# Nanobody variants against a KTSC domain-containing protein

The target is a KTSC domain-containing protein from Acetobacter orientalis.

Target sequence: MLFNTIVTRPLMISGSSVISSAEYDASILELTITFRRGQTYTYSGVSLKVAEGLEMATSPGAYYDARIRGHYTRS

Starting nanobody, numbered sequentially along the chain: QVQLQESGGGLVQAGGSLRLSCAVSGISVSLLSVYWYRQAPGKQRELVAIITSEGNIKYADSAKGRFTISRDNTKNTVYLQMDNLKPEDTAVYYCNAQRGSDVYWGQGTQVTVSS

Here is the predicted structure of the unmutated complex.
């Protein structure tokens, strides 16, 4: 009977030397990335397609550099 | 109204198989990214498998080689075939669907694997 109140999910990121983890909240279009150096940033206005692109990418670090870094408001 | 209804859970012996269904109404399943989660009592919910609207598939390490996600657009349904089941697979399984910022959840189906 409990509603699922979780609106963020971890992305399945594997094999990245740059990205440690990522979480996505589709309801507010926020992508949060934690880097292996320990920094965590949240990117606003990230579509589901872009977040899934990061998740499915052969090189998540290269995808981040090409499609995410510098393309969204970061906090 | 968009609705997701899980079915196919039940009690099964270790080593057995089950096929879960996530039947979608109110929207074509081809427009959705669909996720299977599971949650055992006292544990955090974990993502098990993904099929994106474009048909890309990914599995959690715990599911690889044993679980298969698939989509049947004619039946508007996503499946999770679970083979070689283990007691640690015991959980409530949820389907979750997303389209843009729209997020939908089913009510869950219980899977119990006895040793």
């Amino acid at each position: 009977m409990l509603f699922n109140t979780i609106v963020t999910r971890p992305l399945m990121i594997s094999g990245s030397s740059v990205i440690s983890s990522a979480e996505y909240d589709a309801s507010i279009l926020e992508l949060t990335i934690t880097f292996r150096r320990g920094q965590t940033y949240t990117y606003s206005g990230v579509s589901l397609k872009v977040a899934e692109g990061l998740e499915m990418a052969t090189s998540p670090g290269a995808y981040y550099d090409a499609r995410i870094r510098g393309h969204y408001t970061r906090s | 109204q968009v609705q997701l209804q899980e079915s196919g859970g039940g009690l099964v012996q270790a080593g057995g198989s089950l096929r879960l269904s996530c039947a979608v109404s109110g929207i074509s399943v081809s427009l959705l990214s669909v996720y299977w989660y599971r949650q055992a009592p006292g544990k955090q919910r974990e993502l098990v498998a993904i099929i994106t609207s474009e048909g890309n598939i990914k599995y959690a390490d715990s599911a690889k080689g044993r679980f298969t996600i698939s989509r049947d657009n004619t039946k508007n349904t996503v499946y999770l075939q679970m083979d070689n089941l283990k007691p640690e697979d015991t959980a409530v399984y949820y389907c979750n669907a997303q389209r843009g910022s729209d997020v939908y959840w089913g009510q869950g189906t219980q899977v119990t694997v006895s040793s």

All structures and outcomes here are predicted by computation, and none is measured in an experiment.

## Y59L+Q98L+S101R

Computed binding goes up with Y59L+Q98L+S101R relative to the starting nanobody. In CDR3, Gln98 only grazes the target's Ala26 and Leu48, whereas leucine settles against both, a good match for these nonpolar side chains. Ser101 rests against target Ser27, while the longer arginine hydrogen-bonds to that residue's backbone and lies along target Leu29. Position 59 in CDR2 stays marginal to target Met12, and framework Arg45 and Tyr94 gain contact with target Phe3.

The contacts point to CDR3, but the mutations arrive together and none can take sole credit. This variant becomes the reference, the best design so far, on which further mutations are made and judged.

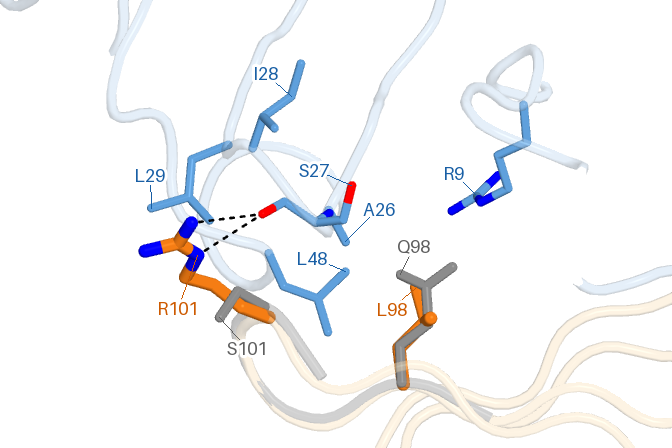
S101R and Q98L with target Arg9, Ala26, Ser27, Ile28, Leu29 and Leu48, showing old side chains in gray, new ones in orange and target residues in blue. Dashes in these pictures mark polar contacts in a single prediction; the discussion ignores those that don't recur across predictions.

## T52Y+N56S+I57L

The CDR2 mutations T52Y+N56S+I57L leave predicted affinity about the same. Tyrosine keeps Thr52's contact with target Glu52, extends to target Met56 and hydrogen-bonds to target Glu55. However, Ser56 and Leu57 both draw away from that methionine. The binder also loses the salt bridge from its Glu54 to target Lys49, and contacts from Arg45 to target Phe3 and Lys58 to target Met56. Gains and losses may cancel, and the reference stands.

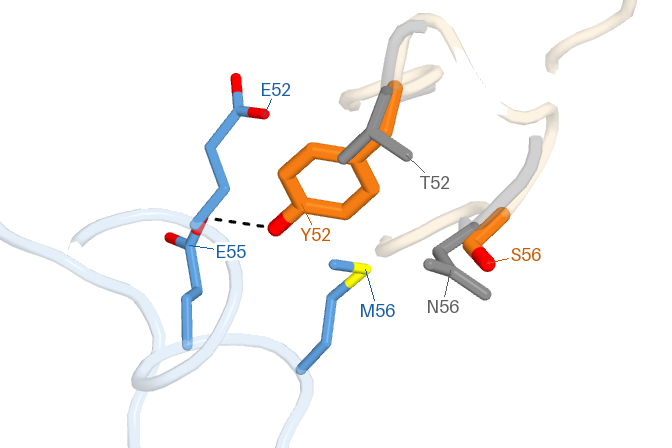
T52Y and N56S with target Glu52, Glu55 and Met56.

## S33G

S33G is disfavored by the calculation. Ser33 in CDR1 hydrogen-bonds to Glu52 on a target helix, and glycine, with no side chain, hardly reaches it. Losing the hydroxyl that partners this carboxylate is the likely cost, so serine stays.

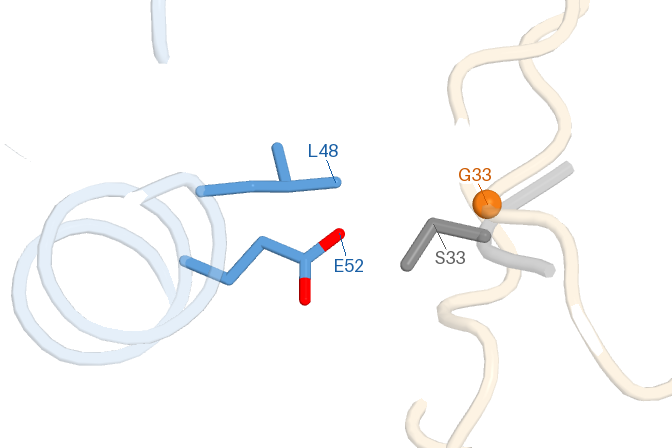
S33G with target Leu48 and Glu52.

## S33D

With S33D, predicted affinity falls sharply. The complex can no longer be modelled reliably, so there are no new contacts to read. Aspartate would replace a hydrogen-bond donor with a negative charge beside target Glu52, making repulsion a plausible cause. The reference keeps Ser33.

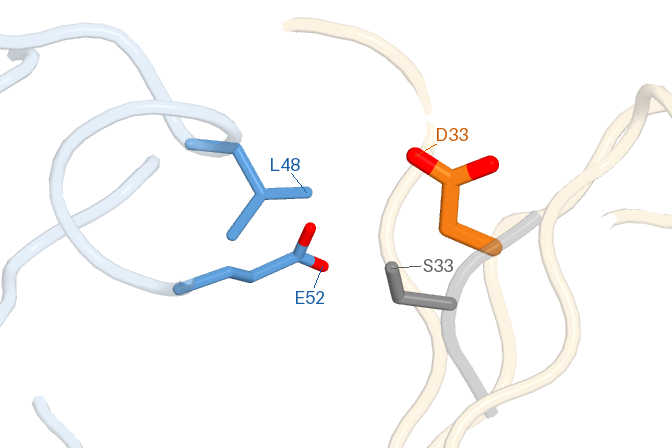
S33D with target Leu48 and Glu52.

## I57T

I57T makes little difference to computed binding. Isoleucine and threonine alike only brush target Met56, so the polarity of this CDR2 side chain seems unimportant. Framework Arg45, Tyr94 and Trp105 lose touch with target Phe3 at no evident cost, suggesting that those contacts are dispensable. The mutation is not kept.

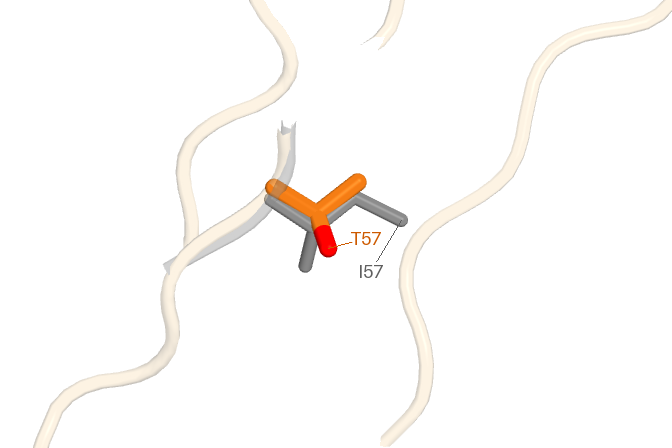
I57T, with no target residue near enough to be drawn.

## T52H

The calculation is indifferent to T52H. Histidine retains threonine's contact with target Glu52, adds contact with target Glu55 and Met56, and hydrogen-bonds to Glu55. Meanwhile the binder's Glu54 comes close to target Glu52, and these like charges may offset the gain. As with tyrosine here, a bond to Glu55 brings no net benefit, and Thr52 remains.

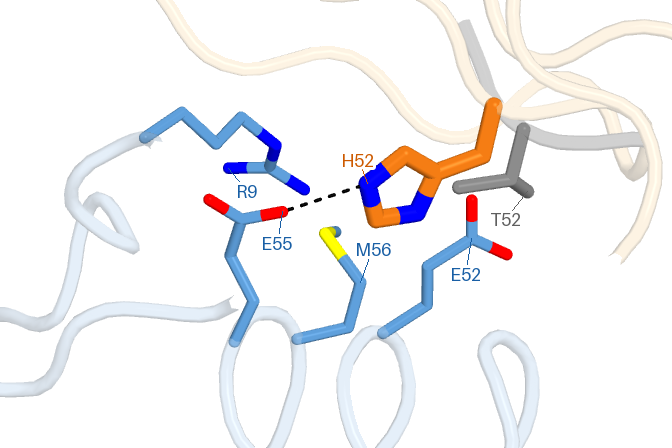
T52H with target Arg9, Glu52, Glu55 and Met56.

## T52K

T52K is predicted to impair binding severely. Lysine might seem a natural replacement for a threonine that touches target Glu52, yet no dependable binding arrangement emerges, leaving the result unexplained by contacts. Size alone is an unlikely cause, since tyrosine and histidine fit. A flexible, charged side chain may be hard to bury here, and it is rejected.

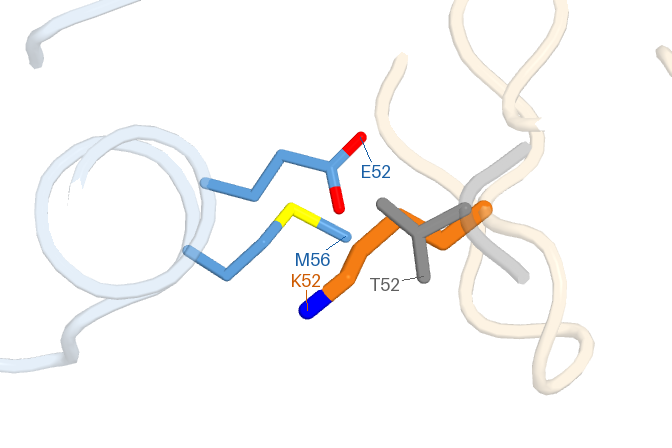
T52K with target Glu52 and Met56.

## I50Y+K58M+G100I

Computed binding drops steeply for I50Y+K58M+G100I. In the reference, CDR2's Ile50 and Lys58 both lie against target Met12 and Met56, and Lys58 also hydrogen-bonds to the backbone of target Met12 and Glu55. Gly100 in CDR3 skims target Ala26 and Leu48.

The variant cannot be placed on the target with confidence. Crowding at position 50 or 100, or the loss of lysine's amino group, could each be responsible. None of the mutations is carried forward.

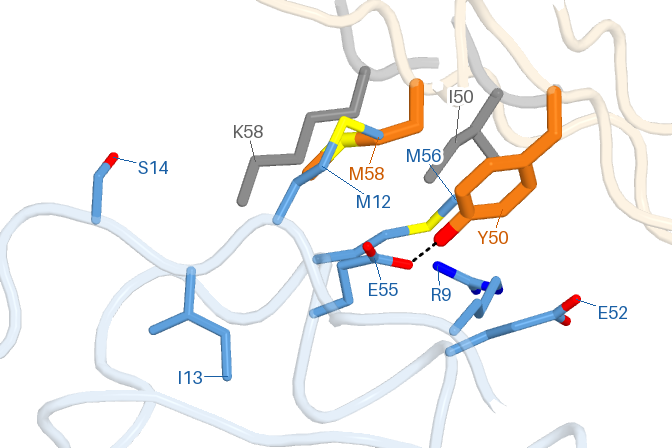
I50Y and K58M with target Arg9, Met12, Ile13, Ser14, Glu52, Glu55 and Met56.

## I50H

Predicted affinity rises with I50H. Isoleucine offers only nonpolar contact with target Met12 and Met56. Histidine gives up Met12, keeps Met56 and hydrogen-bonds to target Glu52 and Glu55. A compact polar ring probably suits this spot because it can satisfy the glutamates while still covering the methionine.

The binder's neighboring residues adjust: Tyr35 loses its hydrogen bonds to target Arg9 and Glu52, Tyr37 forms one to Arg9, and Thr52 reaches target Met56. The gain comes even though binder Glu54 approaches target Glu52 and Arg45 leaves target Phe3. This variant is the new reference.

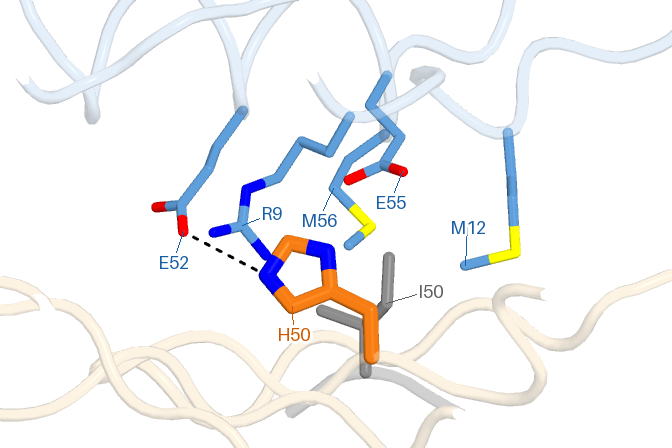
I50H with target Arg9, Met12, Glu52, Glu55 and Met56.

## N56R

N56R is computed to be roughly neutral. Like the asparagine it replaces in CDR2, arginine leans on target Met56, and it adds a hydrogen bond to that residue's backbone. Such a bond may be worth little if water can serve equally well. Asn56 stays in the reference.

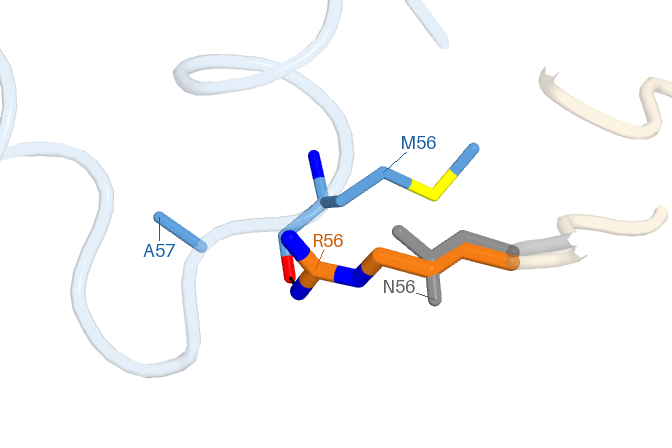
N56R with target Met56 and Ala57.

## L98F

The calculation strongly disfavors L98F. Leu98 in CDR3 nestles among target Arg9, Ala26 and Leu48, and phenylalanine keeps the first two but loses Leu48. New framework contacts, from Arg45 and Trp105 to target Ile6 and from Trp105 to target Asn4, do not compensate. Both side chains are hydrophobic, so shape is the likely issue: a flat, larger ring seems to fit less well than a branched chain. Leucine is retained.

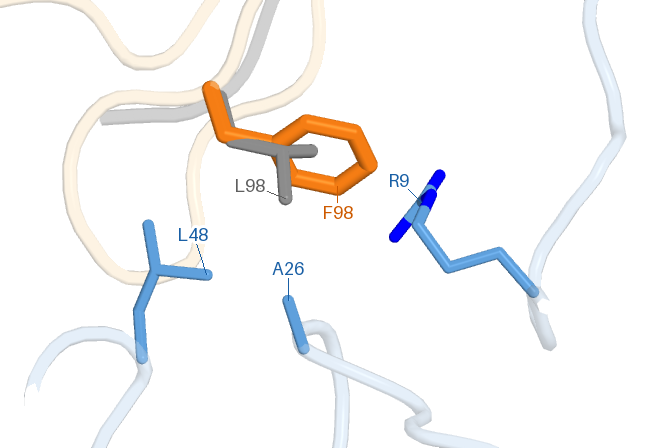
L98F with target Arg9, Ala26 and Leu48.

## N56W+I57V+K58M

N56W+I57V+K58M is computed to be highly unfavorable. Trp56 touches target Met56 as asparagine does, and Val57 slips out of contact. Methionine at 58 still lies against target Met12 and Glu55, but lacks lysine's hydrogen bonds to their backbones and to target Ser14, as well as its contact with Met56. The binder's His50 also lets go of target Glu55 and Met56, and the hydrogen bond to target Arg9 passes from Tyr37 to Tyr35.

K58M is the leading suspect, since both variants containing it fare badly, but neither isolates it. The reference is unchanged.

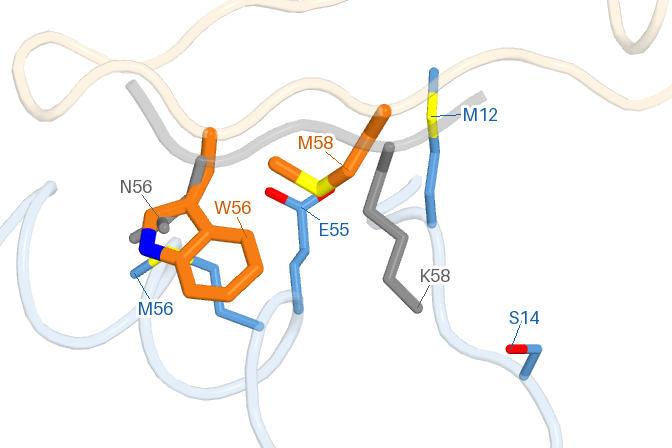
K58M and N56W with target Met12, Ser14, Glu55 and Met56.

## N56F

Predicted affinity holds steady with N56F. Phenylalanine takes over asparagine's contact with target Met56, while framework Arg45 and Trp105 pick up target Ile6. Aromatic rings often pair well with methionine, but this position appears to tolerate one without rewarding it. The mutation is dropped.

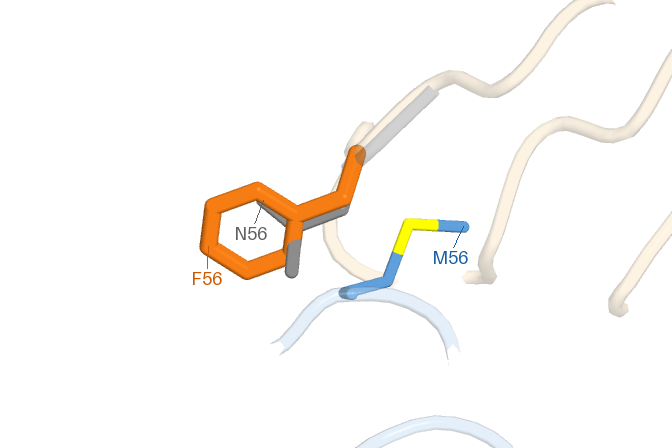
N56F with target Met56.

## V103P

V103P is predicted to improve binding. Neither valine nor proline at this CDR3 position makes a consistent contact with the target, so the effect is presumably indirect. Framework Tyr37, Arg45 and Trp105 all close in on target Ile6, while Lys58 loses its hydrogen bond to the backbone of target Glu55.

Proline restricts the backbone and may hold CDR3 in a helpful shape. The Ile6 contacts are not a full explanation, since some also appear with N56F without benefit. The reference now includes Pro103.

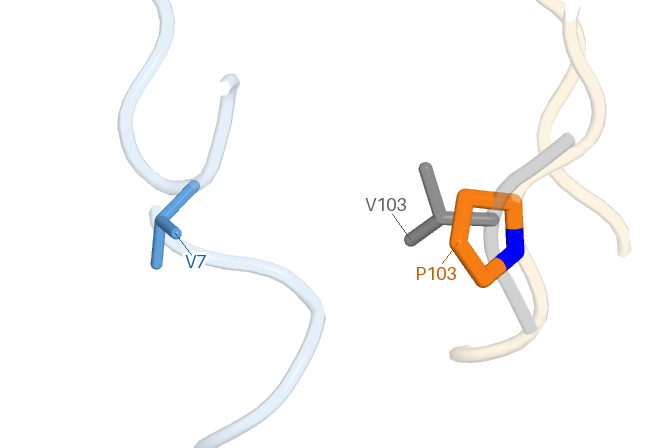
V103P with target Val7.

## N56M

N56M neither raises nor lowers computed binding appreciably. The new side chain rests against target Met56, as asparagine does, and framework Arg45 gains a hydrogen bond to the backbone of target Phe3. With polar, charged, aromatic and now flexible nonpolar residues performing alike, binder position 56 looks permissive. Asparagine remains.

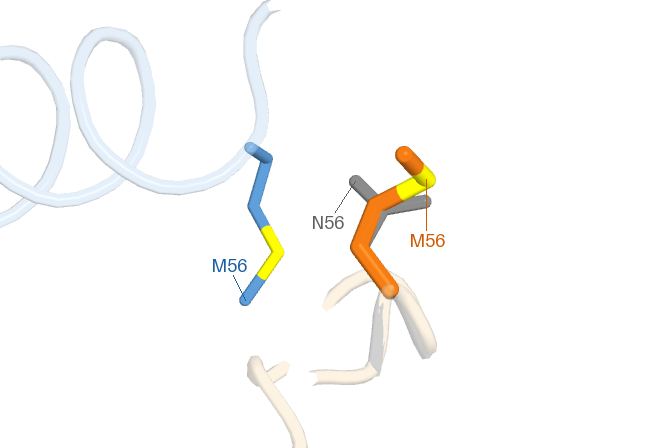
N56M with target Met56.

## I57V

I57V has essentially no effect on predicted affinity. Valine, like isoleucine, sits at the fringe of target Met56 in the model. This makes it an unlikely cause of the decline with N56W+I57V+K58M, although the reference has since gained Pro103. Ile57 is kept.

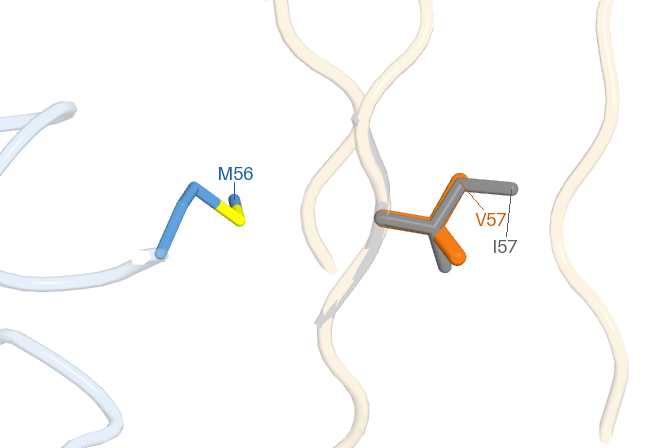
I57V with target Met56.

## Y35T

Computed binding goes down with Y35T. The ring of Tyr35 in CDR1 lies against target Arg9, which the short threonine scarcely reaches. Binder Tyr37 and His50 move against the arginine, and His50 hydrogen-bonds to it. However, Tyr37 loses its own hydrogen bond to Arg9, and both Tyr37 and Arg45 leave target Ile6. A broad aromatic face probably supports the arginine better than this rearrangement does, and Tyr35 stays.

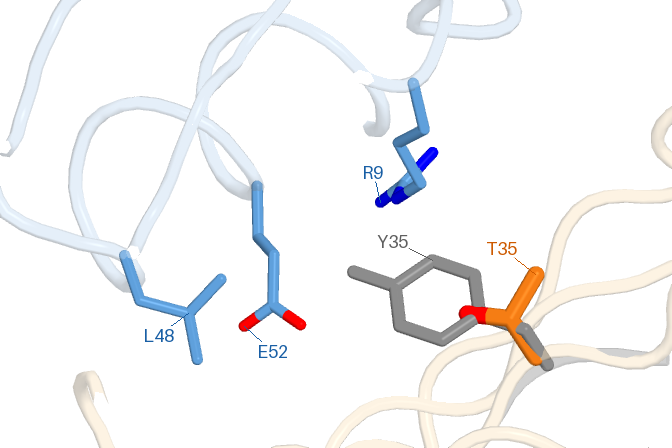
Y35T with target Arg9, Leu48 and Glu52.

## R101K

The calculation rates R101K about level with the reference. Lysine preserves this CDR3 position's contact with target Leu29 but lacks arginine's hydrogen bond to the backbone of target Ser27. That bond therefore seems expendable, and the long side chain or positive charge they share may matter more. Arg101 remains in place.

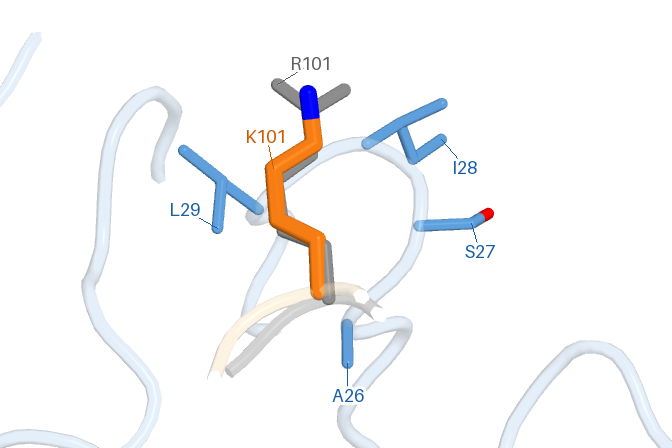
R101K with target Ala26, Ser27, Ile28 and Leu29.

## H50I+T52S+R101S

Predicted affinity falls a long way with H50I+T52S+R101S, which returns positions 50 and 101 to their starting residues. Ile50 regains target Met12 but cannot hydrogen-bond to target Glu52 and Glu55. Ser52 loses target Met56 and only grazes Glu52. Ser101 hydrogen-bonds to the backbone of target Ala26 instead of Ser27 and no longer reaches Leu29.

Elsewhere, Tyr35 recovers its bond to target Glu52, and Lys58 bonds to the backbone of target Glu55 while losing its packing there. Tyr37's bond to target Arg9 breaks, and framework Leu47 shifts from target Pro10 to Arg9. Given the earlier I50H result, losing histidine probably contributes, but the share of each mutation is unknown. The reference stands.

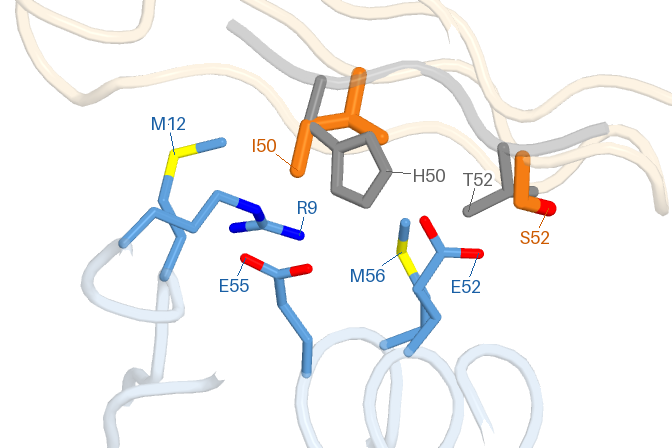
H50I and T52S with target Arg9, Met12, Glu52, Glu55 and Met56.

## Final design

The best design overall carries I50H+Y59L+Q98L+S101R+V103P. Its computed binding is far above that of the starting nanobody, and its interface is predicted with confidence.

Final sequence: QVQLQESGGGLVQAGGSLRLSCAVSGISVSLLSVYWYRQAPGKQRELVAHITSEGNIKLADSAKGRFTISRDNTKNTVYLQMDNLKPEDTAVYYCNALRGRDPYWGQGTQVTVSS

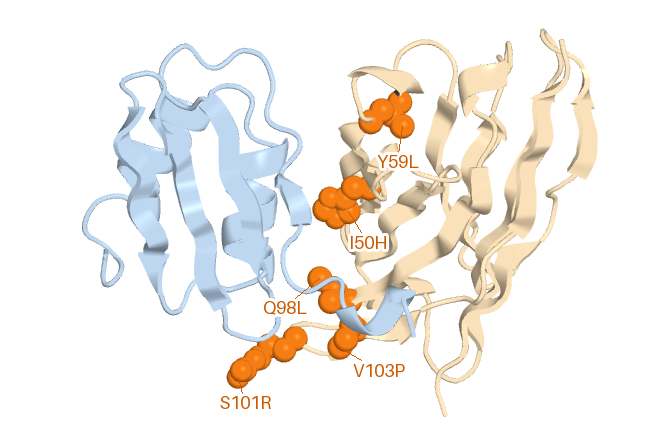
The whole final complex, with the target in pale blue, the binder in pale orange and side chains that differ from the start as orange spheres.

## What the target wants from a binder

At the target's helical Glu52 and Glu55, the predictions favor compact hydrogen-bonding partners: serine at binder position 33 and histidine at 50. They disfavor glycine or aspartate at 33. Position 52 accepts threonine or histidine but not lysine, so an opposite charge is no guarantee of a better fit.

Around target Arg9, the calculation prefers tyrosine to threonine at binder position 35, with Tyr37 and Asn96 supplying hydrogen bonds in the final model. At 98 it favors leucine, which spans target Arg9, Ala26 and Leu48, and strongly penalizes phenylalanine.

Binder Lys58 links target Met12, Ser14, Glu55 and Met56 and appears worth keeping, although it is never replaced alone. Arginine or lysine at 101 reaches target Leu29. Proline at 103 is favored without touching the target, perhaps by shaping CDR3. The framework completes the modelled interface, with Leu47 against target Pro10 and Met12, and Tyr37, Arg45 and Trp105 around target Ile6.

Binder positions 56 and 57 tolerate several side chains with no predicted gain. Overall, the predictions favor well-fitted residues at the target's glutamates and around Arg9 over extra contacts at the edges.